Side-chain replacements in a nanobody against a Lactococcus MmcQ/YjbR family protein

The target is an MmcQ/YjbR family DNA-binding protein from Lactococcus, possibly one domain of it: MEKQELIDFCLSLGPTYVDYPFKKNDGSTDTTVVRHLKNKKIFALISERPKDKKDPLKEEVDLIIALKQKPELSEELRENFKAIEPAWHVNKTHWNDVYINSDMEDESIQKLISQSYELIRPKK

The starting nanobody, numbered sequentially along its chain, is: QVQLQESGGGLVQAGGSLRLSCAASGRSISLYTMGWFRQAPGKEREFVAAVSWNDGSTYYADSVKGRFTISRDNAKNTVFLQMNSLKPEDTAVYYCAGDFLLDLSPDPRAYKYWGKGTQVTVSS

In silico complex, binder last:
Amino acid sequence: MEKQELIDFCLSLGPTYVDYPFKKNDGSTDTTVVRHLKNKKIFALISERPKDKKDPLKEEVDLIIALKQKPELSEELRENFKAIEPAWHVNKTHWNDVYINSDMEDESIQKLISQSYELIRPKK
Amino acid sequence: QVQLQESGGGLVQAGGSLRLSCAASGRSISLYTMGWFRQAPGKEREFVAAVSWNDGSTYYADSVKGRFTISRDNAKNTVFLQMNSLKPEDTAVYYCAGDFLLDLSPDPRAYKYWGKGTQVTVSS
Repeated sequence: MEKQELIDFCLSLGPTYVDYPFKKNDGSTDTTVVRHLKNKKIFALISERPKDKKDPLKEEVDLIIALKQKPELSEELRENFKAIEPAWHVNKTHWNDVYINSDMEDESIQKLISQSYELIRPKK
Repeated sequence: QVQLQESGGGLVQAGGSLRLSCAASGRSISLYTMGWFRQAPGKEREFVAAVSWNDGSTYYADSVKGRFTISRDNAKNTVFLQMNSLKPEDTAVYYCAGDFLLDLSPDPRAYKYWGKGTQVTVSS
């Protein structure tokens, strides 16, 4: 799954929009956030992470989506998939980084995106 | 990648019992909804039973309710179908199926992973 396909899937879940709140000094590409329209809360953060931090000019990047899960599910996901790690920039107990091109299938990742969307939805 | 292998089928007299097993390999099924389906010659594959990934809740086809019990043992990565009070109409190939984070569903198209099946024959 490519970055634009991932963004498009996030936007297809309902009234949502993309935003770029994290302008970085380091020259990295923007982190794309996807928000619920109504409450403006982030349910997905999409970024590219260099595979080799020592050589950031290489084209080799990992495509990553940070998603919220229920705390009990979050830990079990990490135990079951190499693709899933605690998120770098958000609360680790409730958010994971999901590596797109690893051991998790695209359809399974889409289910996790949908769950993050629903968890953050205003008034359940 | 999940591989499913059924066992425990065979020939049994009407009124008898059988216990089917479905051994999963390749990945833990703890986050998978698992189900049993069956197919008699010349008929469409029909739903038998399913057990949810999240809370262990179960759902049964009306034709087997009260006679069959689905269960899972996540430590053994195995799903079971206890079949009691068997009838000739239960004669079929029985298939184990599963999918990641699936809501309970009687629709075979909702399940991604399938075993090769085990034959159950109930004689009068």

All structures and outcomes here are computed predictions, and none has been measured in a laboratory.

1. The first candidate carries R27N+S30D+Y113R. In the starting nanobody, the initial reference, Arg27 of CDR1 hydrogen-bonds to the backbone of target Asn80, lies against Phe81 and forms a salt bridge with Asp103. Ser30 and CDR3's Tyr113 hydrogen-bond to target Glu76 and Glu105, respectively. Computed binding goes down, and no reliable pose emerges. Asparagine cannot keep the salt bridge and aspartate may repel Glu76, though the effects cannot be separated.

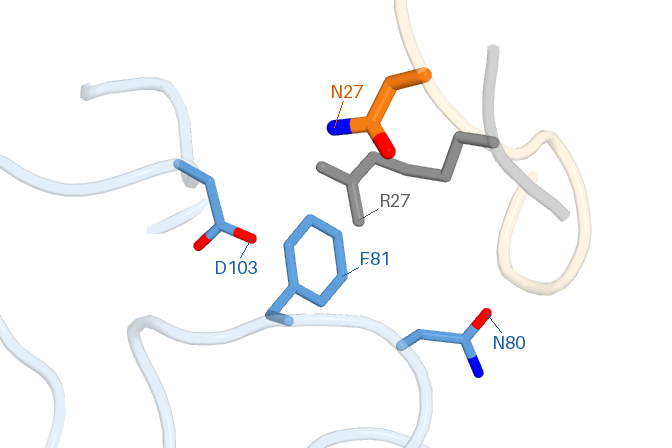
R27N beside target Asn80, Phe81 and Asp103, with the old side chain gray, the new one orange and target residues blue. Each close-up shows one of several predicted models, with close polar atoms joined by dashes; the text goes by what most predictions agree on, which may be fewer bonds.

2. S28Y+S30L+W53Q replaces Ser28, which grazes target Asn80, Ser30, the partner of target Glu76, and CDR2's Trp53, which rests on target Leu73. The result is a predicted loss, with placement uncertain. Leucine's side chain cannot hydrogen-bond to Glu76, and glutamine probably covers Leu73 less well than tryptophan.

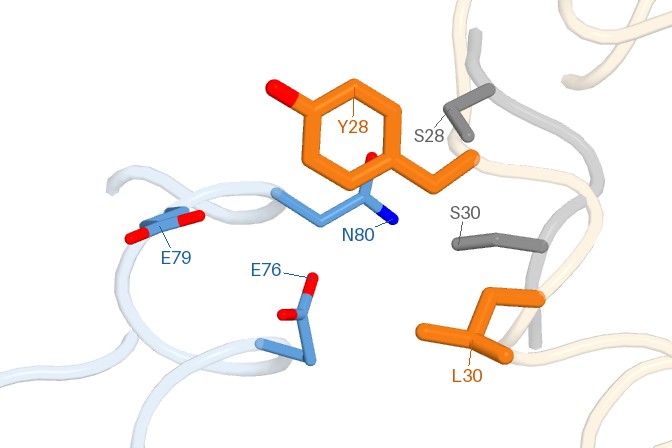
S28Y+S30L with target Glu76, Glu79 and Asn80.

3. P108S+R109K alters CDR3 residues that have no lasting contact with the target. Computed binding is essentially unchanged, and the reference stays. The new residues also remain clear of the target, which probably explains the tolerance.

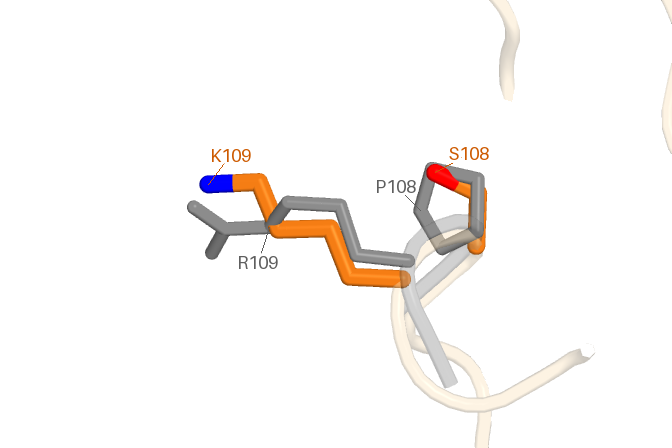
P108S+R109K, with no target residue near enough to draw.

4. In S30Y+L31H+L101F, Ser30 again changes, together with Leu31, which sits against target Leu73, Glu76 and Leu77, and CDR3's Leu101, which brushes target Leu73, Lys111, Leu112 and Gln115. Computed binding falls, leaving no dependable pose. The rings may crowd these helical surfaces, and polar histidine may suit the target's leucines poorly.

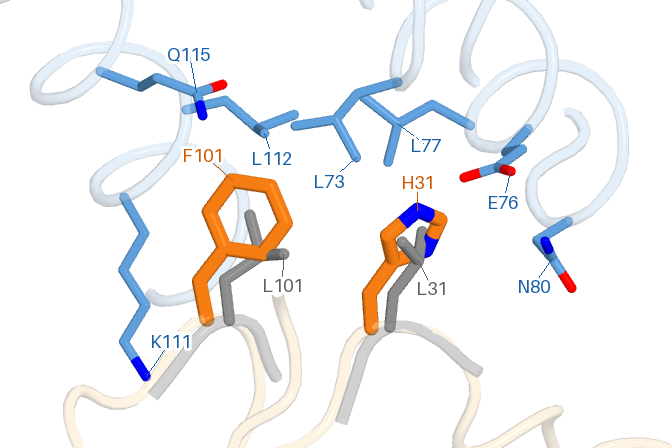
L31H+L101F with target Leu73, Glu76, Leu77, Lys111 and Leu112.

5. Y32I+F100Y+Y113K involves Tyr32, which has no stable contact, Tyr113, bonded to target Glu105, and Phe100. This CDR3 ring nestles among target Leu77, Phe81, Ser108 and Leu112, while its backbone hydrogen-bonds to Lys111. A predicted loss follows, with the complex poorly defined. Burying a hydroxyl in that largely hydrophobic site could be costly, although the other replacements may contribute.

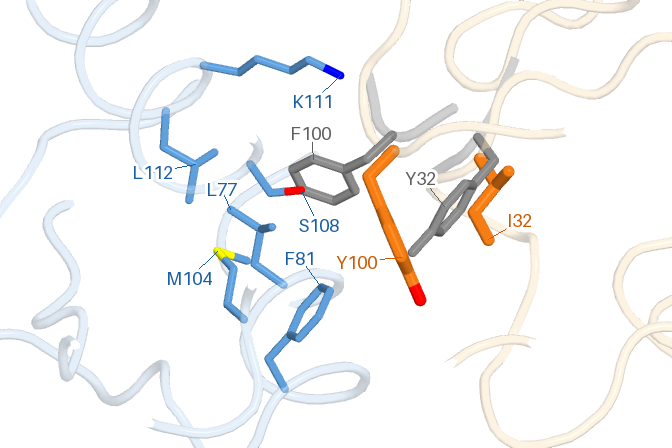
F100Y+Y32I with target Leu77, Phe81, Ser108 and Leu112.

6. S28R+K112R changes Ser28, at the edge of target Asn80, and CDR3's Lys112, salt-bridged to target Glu105. Computed binding goes up, and this candidate becomes the reference. Arg28 lies against Asn80 and hydrogen-bonds to it through backbone. Arg112 keeps the Glu105 bridge, packs and pairs with target Glu107, and hydrogen-bonds to Ser108, despite approaching the like charge of Lys111. Arginine's broad guanidinium group plausibly engages more partners than lysine's amine, but both replacements add contacts and may share the credit.

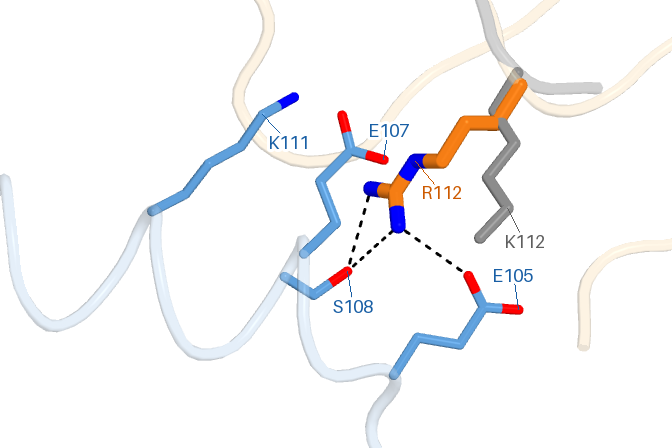
K112R with target Glu105, Glu107, Ser108 and Lys111.

7. The next candidate is S30R+S52G+D99E. Ser30 bonds to target Glu76, CDR2's Ser52 has no regular partner, and CDR3's Asp99 pairs with target Lys111 near the like-charged Glu107. A predicted gain makes this the reference. Arg30 rests on Glu76, while Glu99 keeps the Lys111 bridge and also packs against that residue; Gly52 makes no steady contact. Arg28 trades its packing on Asn80 for salt bridges to target Glu76 and Glu79. A more positive CDR1 probably suits this acidic helix, and glutamate's extra length may help it meet Lys111.

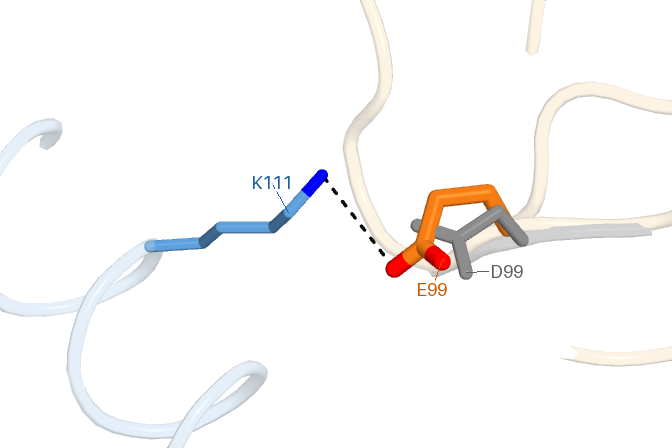
D99E beside target Lys111.

8. Y32L+E99Q+R112K changes Tyr32, now skimming target Asn80 and Phe81, Glu99, paired with target Lys111, and Arg112, which engages target Glu105, Glu107 and Ser108. Computed binding drops sharply, and no pose is trustworthy. Neutral glutamine cannot form a salt bridge, and lysine likely gives up part of arginine's network.

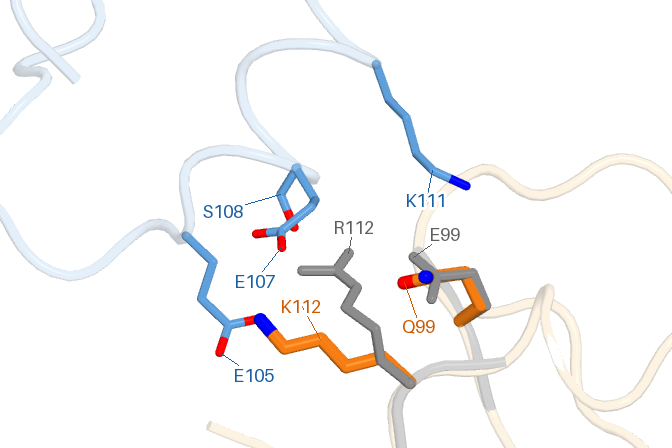
R112K+E99Q laid onto the reference pose, with target Glu105, Glu107, Ser108 and Lys111.

9. R27Q+L102G+Y113N replaces Arg27, which holds target Asn80, Phe81 and Asp103, Leu102, lightly touching target Lys111, and Tyr113, bonded and packed to target Glu105. The outcome is a predicted loss. Gln27 retains Asn80 and Phe81 but lets go of Asp103, Asn113 has no steady contact, and Gly102 remains marginal. The Arg28 bridge to target Glu79 also disappears. These lost contacts with acidic residues suggest that charge at position 27 and reach at 113 matter.

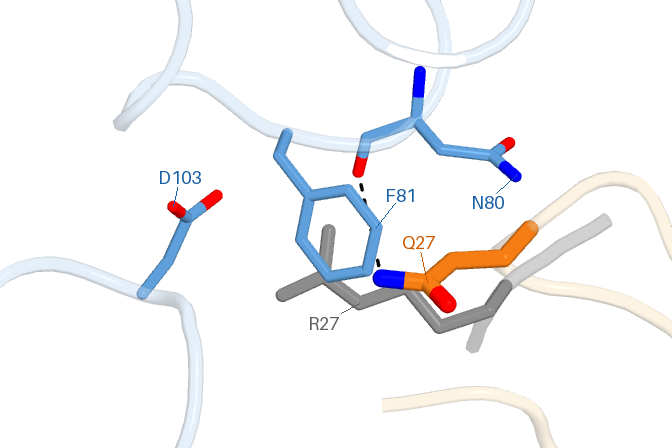
R27Q with target Asn80, Phe81 and Asp103.

10. R27F+R112I exchanges the arginines that pair with target Asp103 and with target Glu105 and Glu107. The predicted loss is large, and the nanobody finds no convincing placement. Hydrophobic side chains would leave those carboxylates without their positive partners.

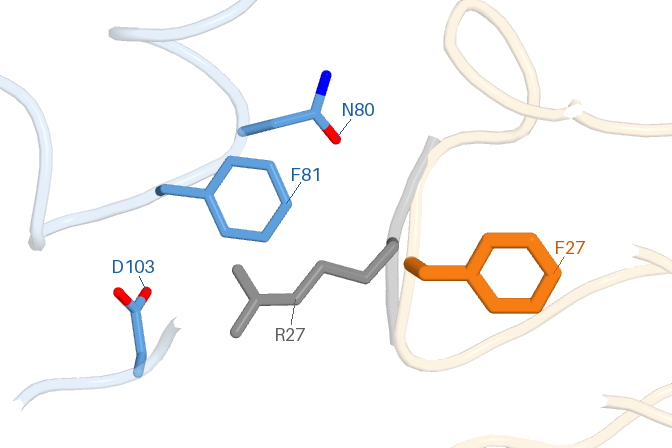
R27F with target Asn80, Phe81 and Asp103.

11. R28T+F100S removes Arg28, bridged to target Glu76 and Glu79, and Phe100, seated among target Leu77, Phe81, Ser108, Lys111 and Leu112. Computed binding goes far down, with no credible pose. Threonine lacks the charge for the glutamates, and serine presumably leaves the hydrophobic site unfilled.

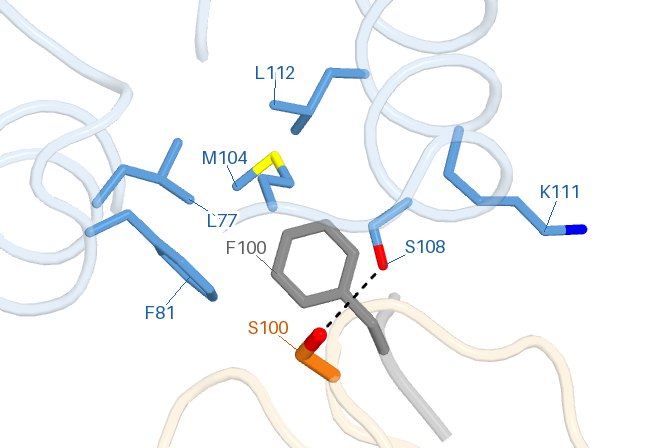
F100S with target Leu77, Phe81, Ser108, Lys111 and Leu112.

12. L101D+R112L affects Leu101, now resting against target Lys111, and Arg112, the partner of target Glu105, Glu107 and Ser108. A large predicted loss results, and the binding mode is unresolved. Aspartate might attract Lys111 but would lie near target leucines, while leucine at 112 can form no salt bridge.

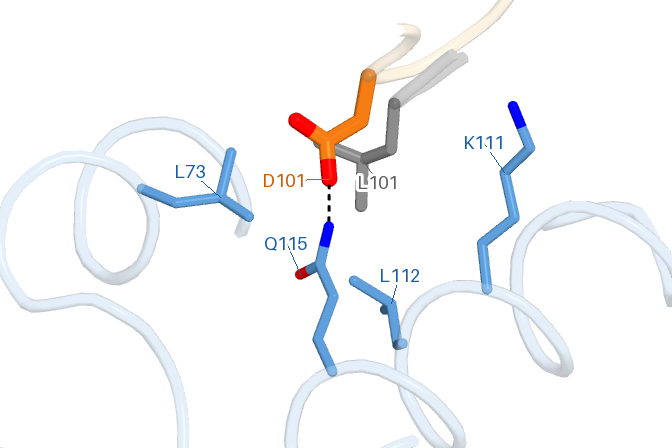
L101D with target Leu73, Lys111, Leu112 and Gln115.

13. R27H+Y32R+Y113F changes Arg27 and Tyr32, both beside target Asn80 and Phe81, and Tyr113, bonded to target Glu105. Computed binding declines steeply, without a reliable pose. Histidine, shorter and mostly neutral, is probably a poor partner for target Asp103, and phenylalanine lacks tyrosine's hydrogen-bonding hydroxyl.

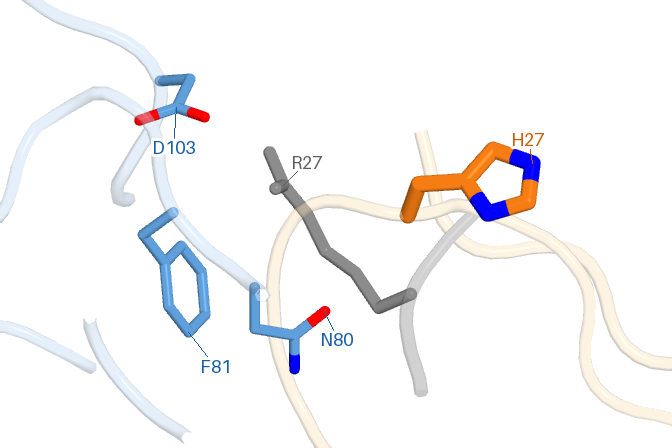
R27H laid onto the reference pose, with target Asn80, Phe81 and Asp103.

14. L31P+M34L+R109K replaces Leu31, lying on target Glu76 and Leu77, along with Met34 and Arg109, neither in steady contact. Computed binding rises, and the candidate is carried forward as the reference. Pro31 keeps only Leu77, and Leu34 and Lys109 stay off the interface. Leu101 gains packing on target Leu112, but Glu99's salt bridge and Phe100's backbone bond to target Lys111 are lost. The contacts do not readily explain the gain; proline may stiffen CDR1, or Leu34 may adjust its support.

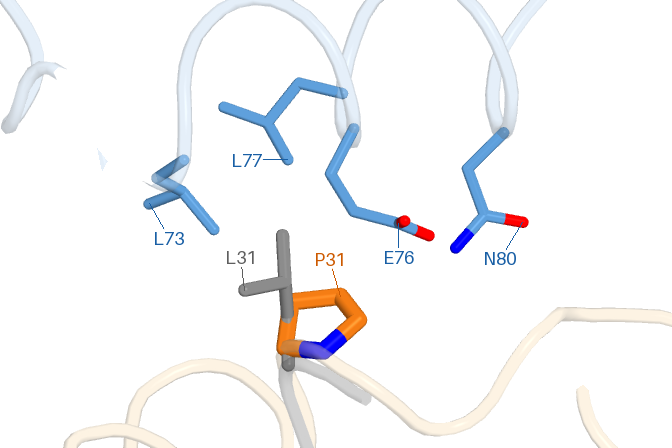
L31P with target Leu73, Glu76, Leu77 and Asn80.

15. R27L+R112K again changes the arginines paired with target Asp103 and with target Glu105 and Glu107. This brings a large predicted loss. Leu27 only grazes target Asn80, and Lys112 keeps Glu105 but releases Glu107 and Ser108. New salt bridges from Arg30 to target Glu72 and from Glu99 to target Lys111 do not compensate. Since lysine preserves the charge at 112, arginine's shape and hydrogen bonding appear to matter too, though Leu27's share of the loss is unknown.

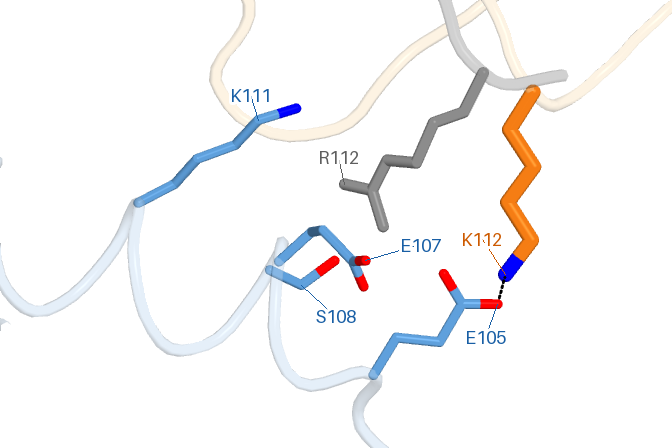
R112K with target Glu105, Glu107, Ser108 and Lys111.

16. R28F+N54G+R112I alters Arg28, which engages target Glu76, Glu79 and Asn80, CDR2's Asn54, on the fringe of target Lys70 and Glu72, and Arg112, bridged to target Glu105 and Glu107. Computed binding goes down heavily, and the pose is indeterminate. Removing positive partners from both acidic patches is the likeliest cause.

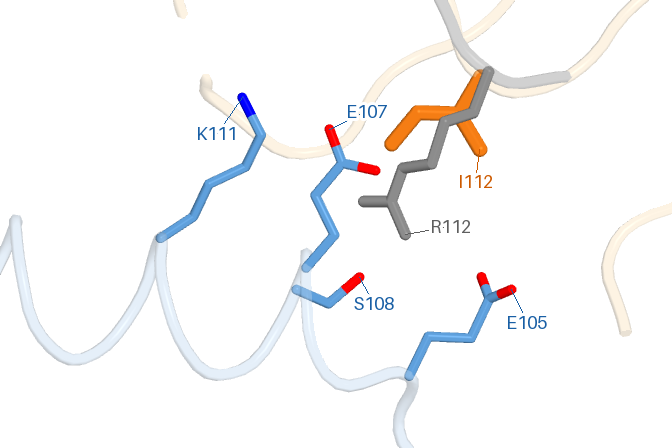
R112I laid onto the reference pose, with target Glu105, Glu107, Ser108 and Lys111.

17. P31M+L101Y replaces Pro31, against target Leu77, and Leu101, against target Leu73, Lys111 and Leu112. The predicted loss is large, with no well-defined complex. Methionine would give up any stiffening from proline, and tyrosine, like the earlier phenylalanine, may be too bulky at 101.

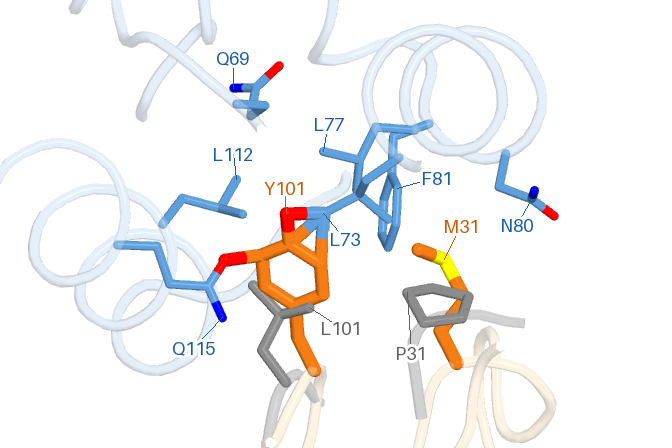
L101Y+P31M with target Leu73, Leu77, Phe81, Leu112 and Gln115.

Candidate 14 is the best design overall, with a confidently modelled interface and a large predicted gain over the start. It carries S28R+S30R+L31P+M34L+S52G+D99E+R109K+K112R.

Its sequence is: QVQLQESGGGLVQAGGSLRLSCAASGRRIRPYTLGWFRQAPGKEREFVAAVGWNDGSTYYADSVKGRFTISRDNAKNTVFLQMNSLKPEDTAVYYCAGEFLLDLSPDPKAYRYWGKGTQVTVSS

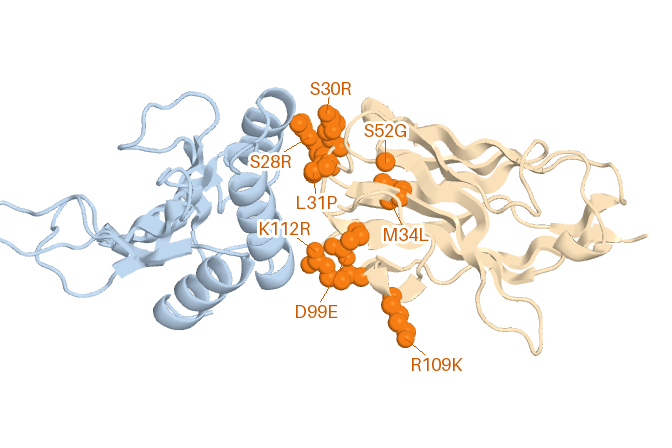
The final complex, with the target pale blue, the nanobody pale orange and side chains that differ from the start as orange spheres.

For this target, the predictions favor a hydrophobic center flanked by arginines. On the nanobody, phenylalanine at 100 and leucine at 101 cover target Leu73, Leu77, Phe81 and Leu112, helped by compact Pro31 and by Trp53. Arginines at 27, 28 and 112 meet, respectively, target Asp103, the Glu76 and Glu79 pair, and the Glu105 and Glu107 pair. Arg30 adds packing on target Glu76, Tyr113 supplies a hydrogen bond to target Glu105, and glutamate at 99 lies against target Lys111, although that salt bridge is absent from the final model.

The predictions disfavor uncharged residues in place of arginines 27, 28 and 112, a return to lysine at 112, polar groups at 100 or 101, aromatic rings at 101, and replacing Tyr113. Because every candidate combines several replacements, these preferences are inferred from recurring patterns rather than isolated effects.